The target is a YhcH/YjgK/YiaL family protein from Bacillota: MIIGNLLNIKEEIGLYPSGIQAGLKFLLETDLFSLSLGEHEIQGKQIYAKITEYETEPKEQRRPESHEKYIDIQYICSGEEMITSAPIAGIGEIDEDCLRERDILFYKNVAAETQVILTQGMFAVFFPWDVHRANCNASEQPNKIKKILLKISMDVLNS

The starting binder is a nanobody (VHH): EVQLVESGGGLVQPGGSLRLSCAASGRTLEYYNVGWFRQAPGQEREFVALISPVLDITDYSDSAKGRFTISRDNAKNTVYLQMNSLKPEDTGVYFCAARYIGDIDKVYWGQGTQVTVSS

The predicted pose of the binder on its target:
Amino acid sequence: MIIGNLLNIKEEIGLYPSGIQAGLKFLLETDLFSLSLGEHEIQGKQIYAKITEYETEPKEQRRPESHEKYIDIQYICSGEEMITSAPIAGIGEIDEDCLRERDILFYKNVAAETQVILTQGMFAVFFPWDVHRANCNASEQPNKIKKILLKISMDVLNS
Amino acid sequence: EVQLVESGGGLVQPGGSLRLSCAASGRTLEYYNVGWFRQAPGQEREFVALISPVLDITDYSDSAKGRFTISRDNAKNTVYLQMNSLKPEDTGVYFCAARYIGDIDKVYWGQGTQVTVSS
Repeated sequence: MIIGNLLNIKEEIGLYPSGIQAGLKFLLETDLFSLSLGEHEIQGKQIYAKITEYETEPKEQRRPESHEKYIDIQYICSGEEMITSAPIAGIGEIDEDCLRERDILFYKNVAAETQVILTQGMFAVFFPWDVHRANCNASEQPNKIKKILLKISMDVLNS
Repeated sequence: EVQLVESGGGLVQPGGSLRLSCAASGRTLEYYNVGWFRQAPGQEREFVALISPVLDITDYSDSAKGRFTISRDNAKNTVYLQMNSLKPEDTGVYFCAARYIGDIDKVYWGQGTQVTVSS
């Protein structure tokens, strides 16, 4: 898991693999005057974005998940969200295998999760070896979130 | 909240040049996408040029490429549009617009400045 902030991107962009740089540059170069909720192709199916709105939930209602084909970059446009991460090594039992249809593995329980609070301008990068829970309450109350989820294919990570 | 004021419009002959300014107050433009749009009488508002926050990556409409240059001066909190080789079809009201980095909801617009290209 990598945590960053777009406000620091000038100093930090060169630290990322080229596929991740392409996704982060979309957040800077996008014609945001015409973007809508839903999916937007950046580089065909290799790099694309999902723009979503939702309310956060208690962590216990969020399923731990991982992806094999795509890296997640979760960028917070507005609101406050808690995200958790744990390494896939030492993770217990798979709850549901959706890899073929949706590129998702769900896990039953995950111990010793790292918790991170994301606010406007922050992003989190999740690799295939990062088990994570998104959409968790950062406080005792639900929060309204607007998010850009970037999907970066592992095939273009180092292109 | 950011407020935008355009200036530098006027009457110019074909082949002439103008430099438009978009001065901001209330917030620094450093972390804003800033674009120029134009609207001719009886037409829809169209994209002209964009400069990204932080990295200053630029994009242009096909009609602007090679003739127009967008630039940013953070010390003056101002974005410029240098327009060269002006044509009668460049006539219209030019608007500055700003959107905070990664924000998809809120756009701030200036009032516009008139550009007229005629012989």

The site spans target helices (including I9, K10, K25, L27, L28, T30, L32 and F33), strands (including Y75, C77 and K146) and loops (including L6, L7, E29 and Q120). Numbering is sequential along each chain, with no antibody scheme. All structures and binding effects here come from computation, and none is measured. The starting nanobody, our first running best, cannot be placed reliably on the target.

## Variant 1

Q: What does N33F, an aromatic replacement in the binder's CDR1 loop, do?

A: It is predicted to bind worse. Neither the amide nor the ring yields a trustworthy pose, so contacts cannot say why.

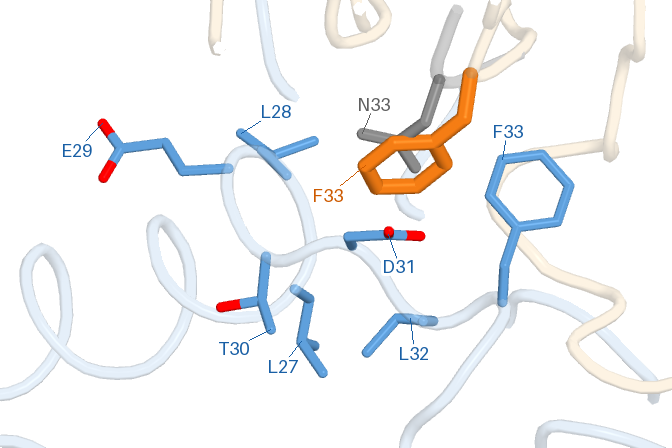
N33F, with the old side chain gray, the new one orange and target residues L27 through F33 blue. Only one of the repeated predictions is pictured each time, with dashes for its possible hydrogen bonds; the text follows the consensus of the predictions, so the two can differ.

## Variant 2

Q: How does N33D/S52R/R99S/D103E, which rearranges charges across all three CDRs, fare?

A: The predicted effect is negative. The binder's placement stays uncertain, and no single replacement can be blamed.

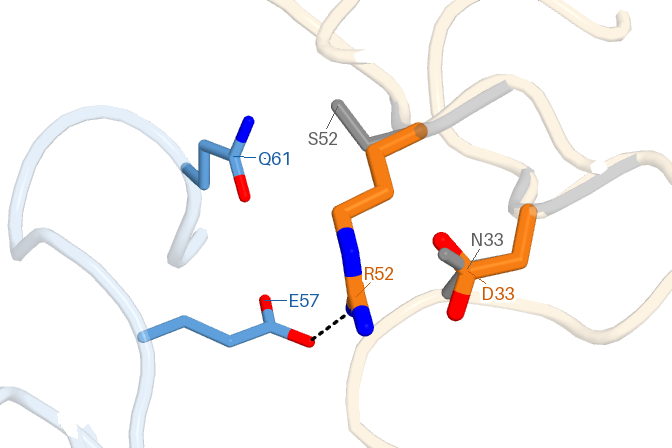
S52R and N33D with target E57 and Q61, the old binder superimposed on the new pose.

## Variant 3

Q: What happens when D105T removes a negative charge from CDR3?

A: Threonine is predicted to be tolerated, with little change. No dependable pose emerges, and the running best keeps D105.

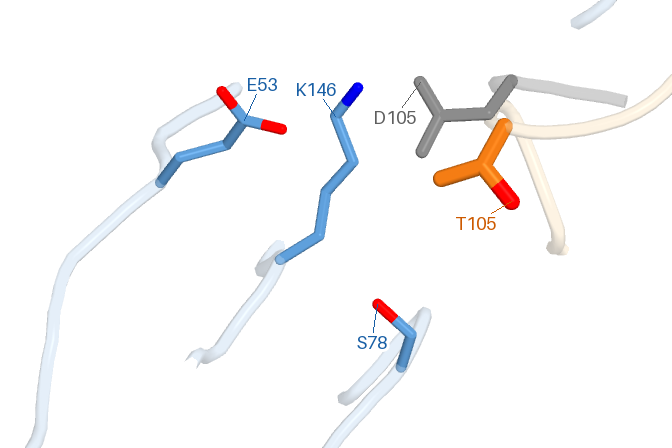
D105T with target E53, S78 and K146.

## Variant 4

Q: And when R99N removes a positive charge from that loop?

A: This is predicted to be damaging. Arginine's reach or charge may matter, but there are no reliable contacts to compare.

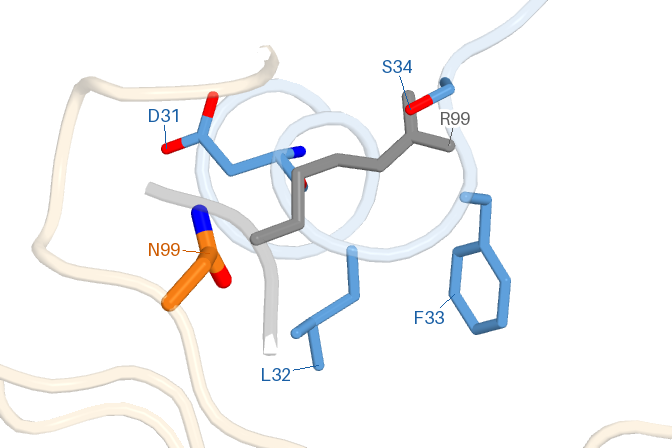
R99N with target D31, L32, F33 and S34.

## Variant 5

Q: What comes of Y31V/N33M/L55F/D105Y, spread over the three CDRs?

A: The variant is predicted to bind worse. Its loops are more hydrophobic overall, yet it finds no clear position, leaving the cause unknown.

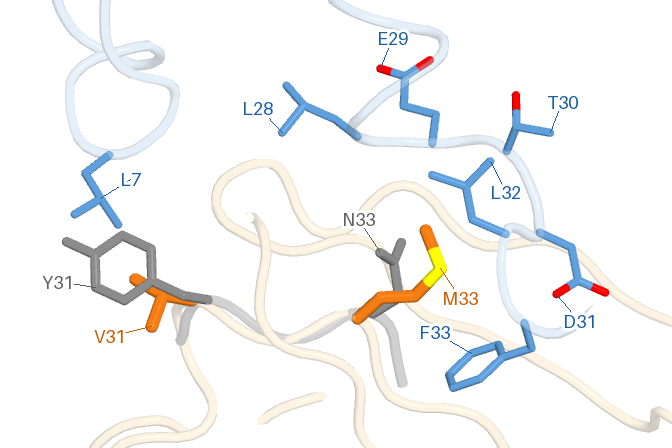
N33M and Y31V with target L7 and L28 through F33.

## Variant 6

Q: How does D103W, trading a small acid in CDR3 for a bulky ring, affect binding?

A: Its predicted effect is negative. With the docking still unresolved, no contact accounts for this.

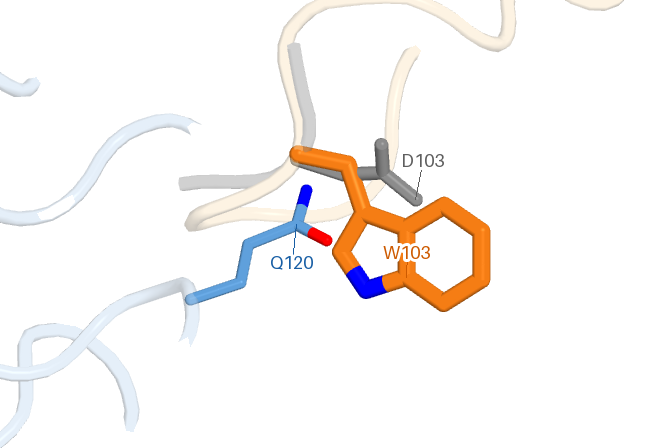
D103W with target Q120, the old binder overlaid on the new pose.

## Variant 7

Q: What does I101F do in CDR3?

A: Predicted binding is about the same, so I101 stays. Isoleucine has no reliable placement at this stage, whereas phenylalanine rests against target L6 and L7. This hydrophobic match brings no evident advantage.

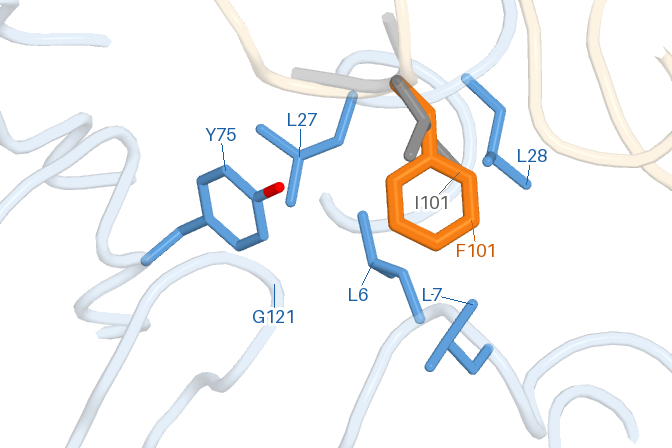
I101F with target L6, L7, L27, L28, Y75 and G121.

## Variant 8

Q: How does I101L, which only moves the side chain's branch point, compare?

A: It is predicted to be tolerated, without a gain. Like phenylalanine, leucine meets target L6 and L7, suggesting that this patch accepts several nonpolar shapes. The running best is unchanged.

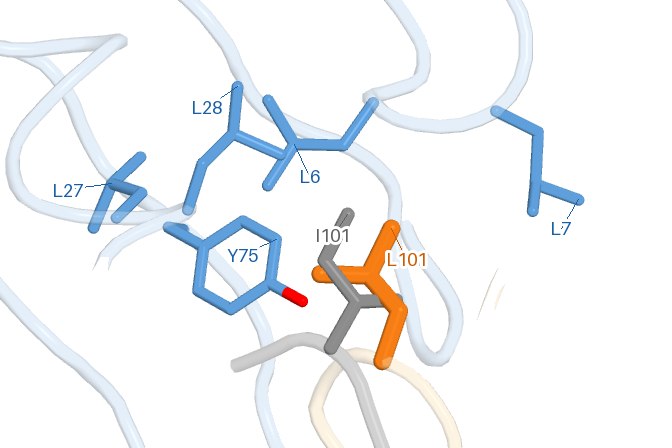
I101L with target L6, L7, L27, L28 and Y75.

## Variant 9

Q: What follows from rewriting CDR3 with R99F/D103V/I104Q/D105W?

A: The combination is predicted to be damaging. Three charged residues turn hydrophobic and an isoleucine turns polar, but no credible pose shows which change matters.

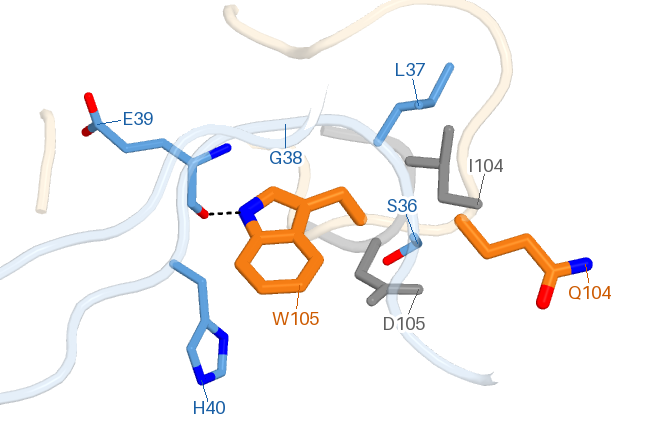
D105W and I104Q with target S36 through H40, the old binder superimposed on the new pose.

## Variant 10

Q: What about I104H alone in CDR3?

A: It is predicted to bind better and becomes the running best. Where isoleucine gives no settled pose, histidine lies against target T30, Y75 and C77 and hydrogen-bonds to Y75. A ring that can both pack and hydrogen-bond plausibly suits this partly polar surface.

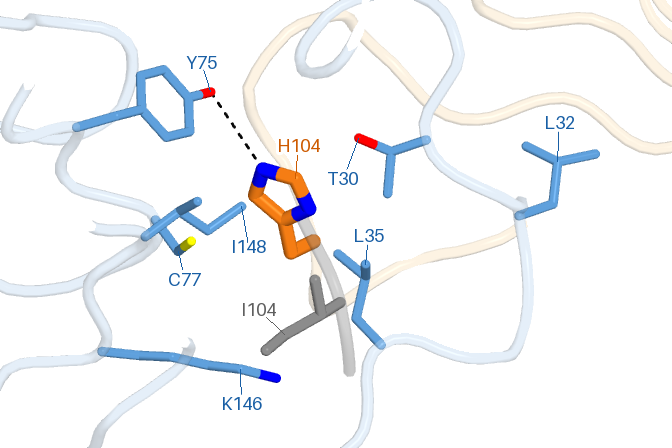
I104H among target residues including T30, Y75 and C77.

## Variant 11

Q: With H104 in place, what does shortening a CDR3 side chain through I101V do?

A: The variant is predicted to bind far worse. Binder I101 contacts target L6 and L28, and with valine the reliable pose disappears. Leucine and phenylalanine are tolerated in the starting design, so valine may simply be too short for this patch.

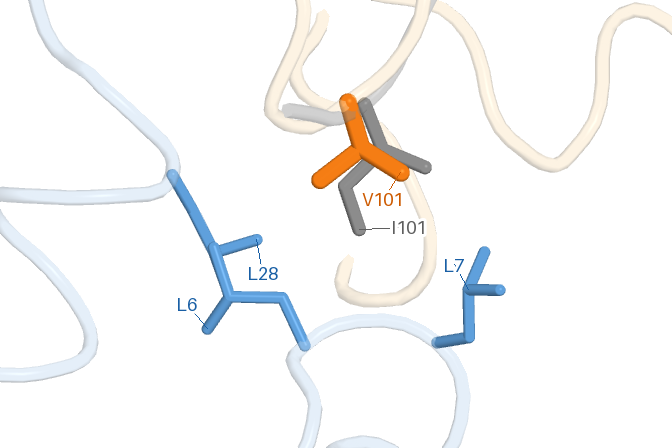
I101V with target L6, L7 and L28.

## Variant 12

Q: How does E30D/N33Q/P53A/V107L, touching every CDR, turn out?

A: The modelled interface deteriorates. Binder N33 hydrogen-bonds to the backbone of target L28 and T30 and leans on L32, whereas the longer glutamine only grazes that stretch. Binder D30 loses a faint contact with target K10, A53 loosens proline's packing on target L28, and L107 meets target F33 as valine does. The lost hydrogen bonds are a plausible cause, though not an isolated one.

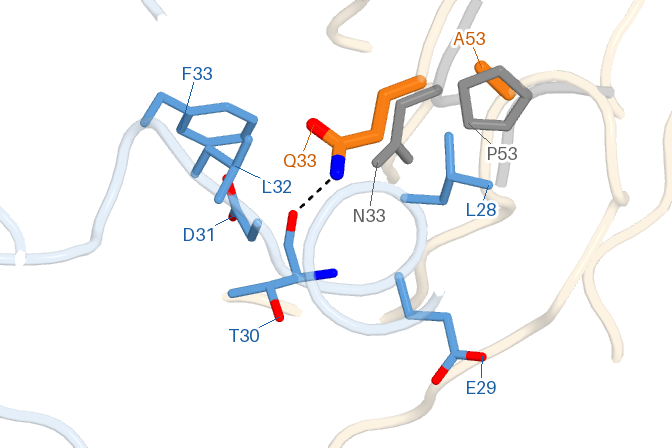
N33Q and P53A with target L28 through F33.

## Variant 13

Q: What is the effect of G102A, adding a methyl group to CDR3?

A: It is predicted to be advantageous and joins the running best. Glycine and alanine both make a backbone hydrogen bond to target Q120, so alanine may act by stiffening the loop. Elsewhere, binder E30 gains a salt bridge to target K10, and binder L55 reaches target K25. Binder R99 loses its bond to the target L32 backbone, and V107 its packing on target F33.

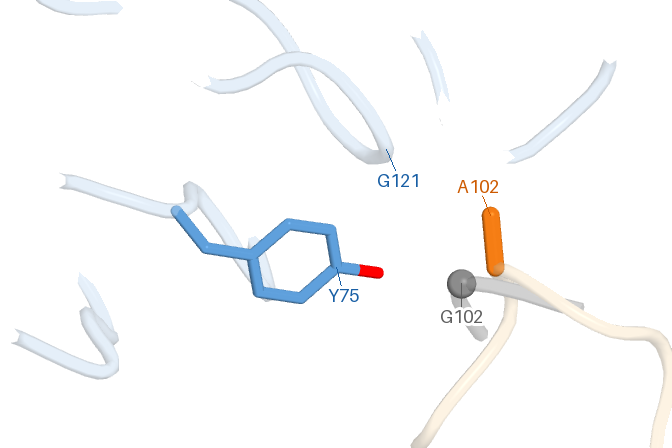
G102A with target Y75 and G121.

## Variant 14

Q: What results from N33S/V54G/H104Y/D105S, which shrinks a residue in each CDR and enlarges another?

A: The predicted effect is negative. Binder S33 gives up asparagine's bonds to the target backbone, and G54 only skims target I9 and K10, where valine packs. Binder Y104 trades the hydrogen bond with target Y75 for one to the L27 backbone, while contacting L32, Y75, C77 and I148. Binder S105 loses a marginal contact with target S78, and E30 its salt bridge. The losses seem to outweigh new packing by binder I101 and D103 on target L7 and Q120, but tyrosine's own effect is unknown.

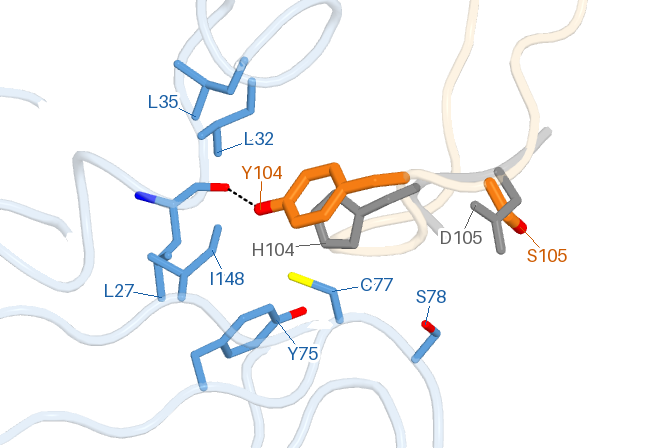
H104Y and D105S with target residues including L27, Y75, C77 and S78.

## Variant 15

Q: What does L50F do in CDR2?

A: The predicted effect is about neutral, and the running best keeps L50. Phenylalanine presses against target E29, which leucine hardly reaches. However, binder L55 loses target K25 and binder H104 loses target L35, perhaps cancelling the gain.

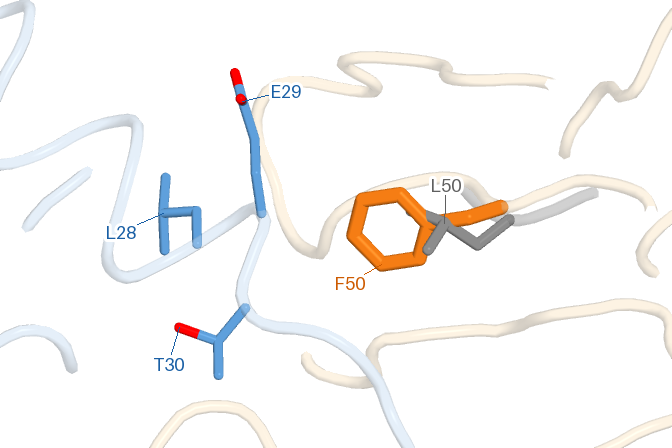
L50F with target L28, E29 and T30.

## Variant 16

Q: How does N33R/G35P/S52G/Y100R, spanning the three CDRs, fare?

A: It is predicted to be severely damaging, and the pose becomes unreliable. In the running best, N33 bonds to the target backbone, G35 brushes target L32, S52 meets target L28 and Y100 meets target L7. Arginines may fit poorly among these leucines, and proline may distort the binder's backbone, but the effects cannot be separated.

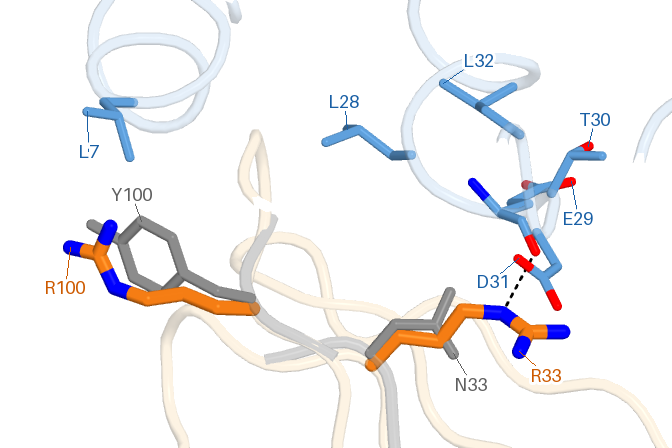
N33R and Y100R with target L7 and L28 through L32.

## Variant 17

Q: What happens when L50F/P53A/V54L/I57L reshapes CDR2?

A: The modelled interface improves, and all four replacements enter the running best. Binder F50 turns a glancing contact into packing on target E29 and L32. Binder L54 meets target L7 and I9 instead of I9 and K10, and L57 adds target L28 to K25 and E29. Binder A53 keeps little of proline's contact with target L28, while the unchanged L55 moves from target K25 to I9 and K10. The loop's nonpolar side chains may fit better as a group, since L50F alone is neutral.

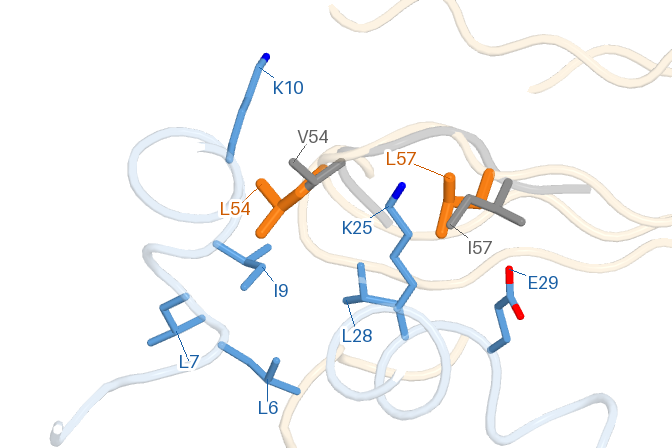
V54L and I57L with target L6, L7, I9, K10, K25, L28 and E29.

## Variant 18

Q: What does N33T do in CDR1?

A: The predicted effect is positive, and T33 is kept. In this background asparagine hydrogen-bonds to the target L28 backbone. Threonine preserves that bond and adds packing on target F33, plausibly because it offers both a hydroxyl and a methyl group. Binder F47 and F50 also gain contact with target T30, and binder A97 with target F33.

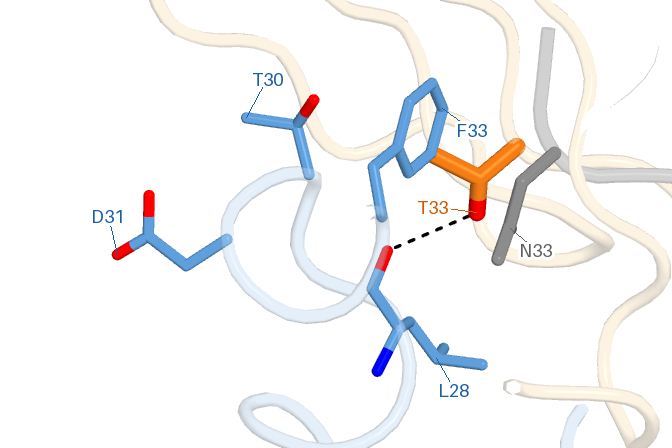
N33T with target L28, T30, D31 and F33.

## What the target favors

The overall best carries N33T/L50F/P53A/V54L/I57L/G102A/I104H, has a confidently modelled interface and is predicted to bind far better than the start: EVQLVESGGGLVQPGGSLRLSCAASGRTLEYYTVGWFRQAPGQEREFVAFISALLDLTDYSDSAKGRFTISRDNAKNTVYLQMNSLKPEDTGVYFCAARYIADHDKVYWGQGTQVTVSS

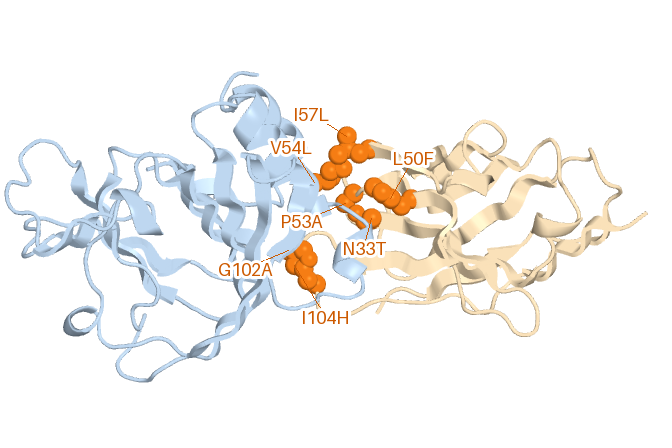
The final complex, with the target pale blue, the binder pale orange and side chains that differ from the start as orange spheres.

The predictions favor broad hydrophobic packing supported by well-placed hydrogen bonds. Single replacements give the clearest evidence. They favor histidine at binder position 104 against target Y75 and C77, alanine at 102, and threonine at 33, which combines a bond to the target backbone with packing. Binder position 101 appears to need a nonpolar side chain at least as large as isoleucine.

In CDR2, the favored group includes F50 on target E29 and T30, and leucines at 54, 55 and 57 covering target I9, K10, I13, K25 and L28. Target F33 is surrounded by binder T33, A97, R99, V107 and framework F37. Binder R99 also bonds to the backbone of target L27 and E29, and binder Y100 rests on target L7. Binder E30 and D105 form salt bridges with target K10 and K146 respectively, though their individual worth is unproven.

The predictions argue most strongly against I101V and the arginine-rich N33R/G35P/S52G/Y100R combination. They also disfavor N33F, R99N and D103W, at least in the starting design. Hydrophobic bulk is not enough by itself, and seems to help where it fits the target's surface alongside the hydrogen bonds.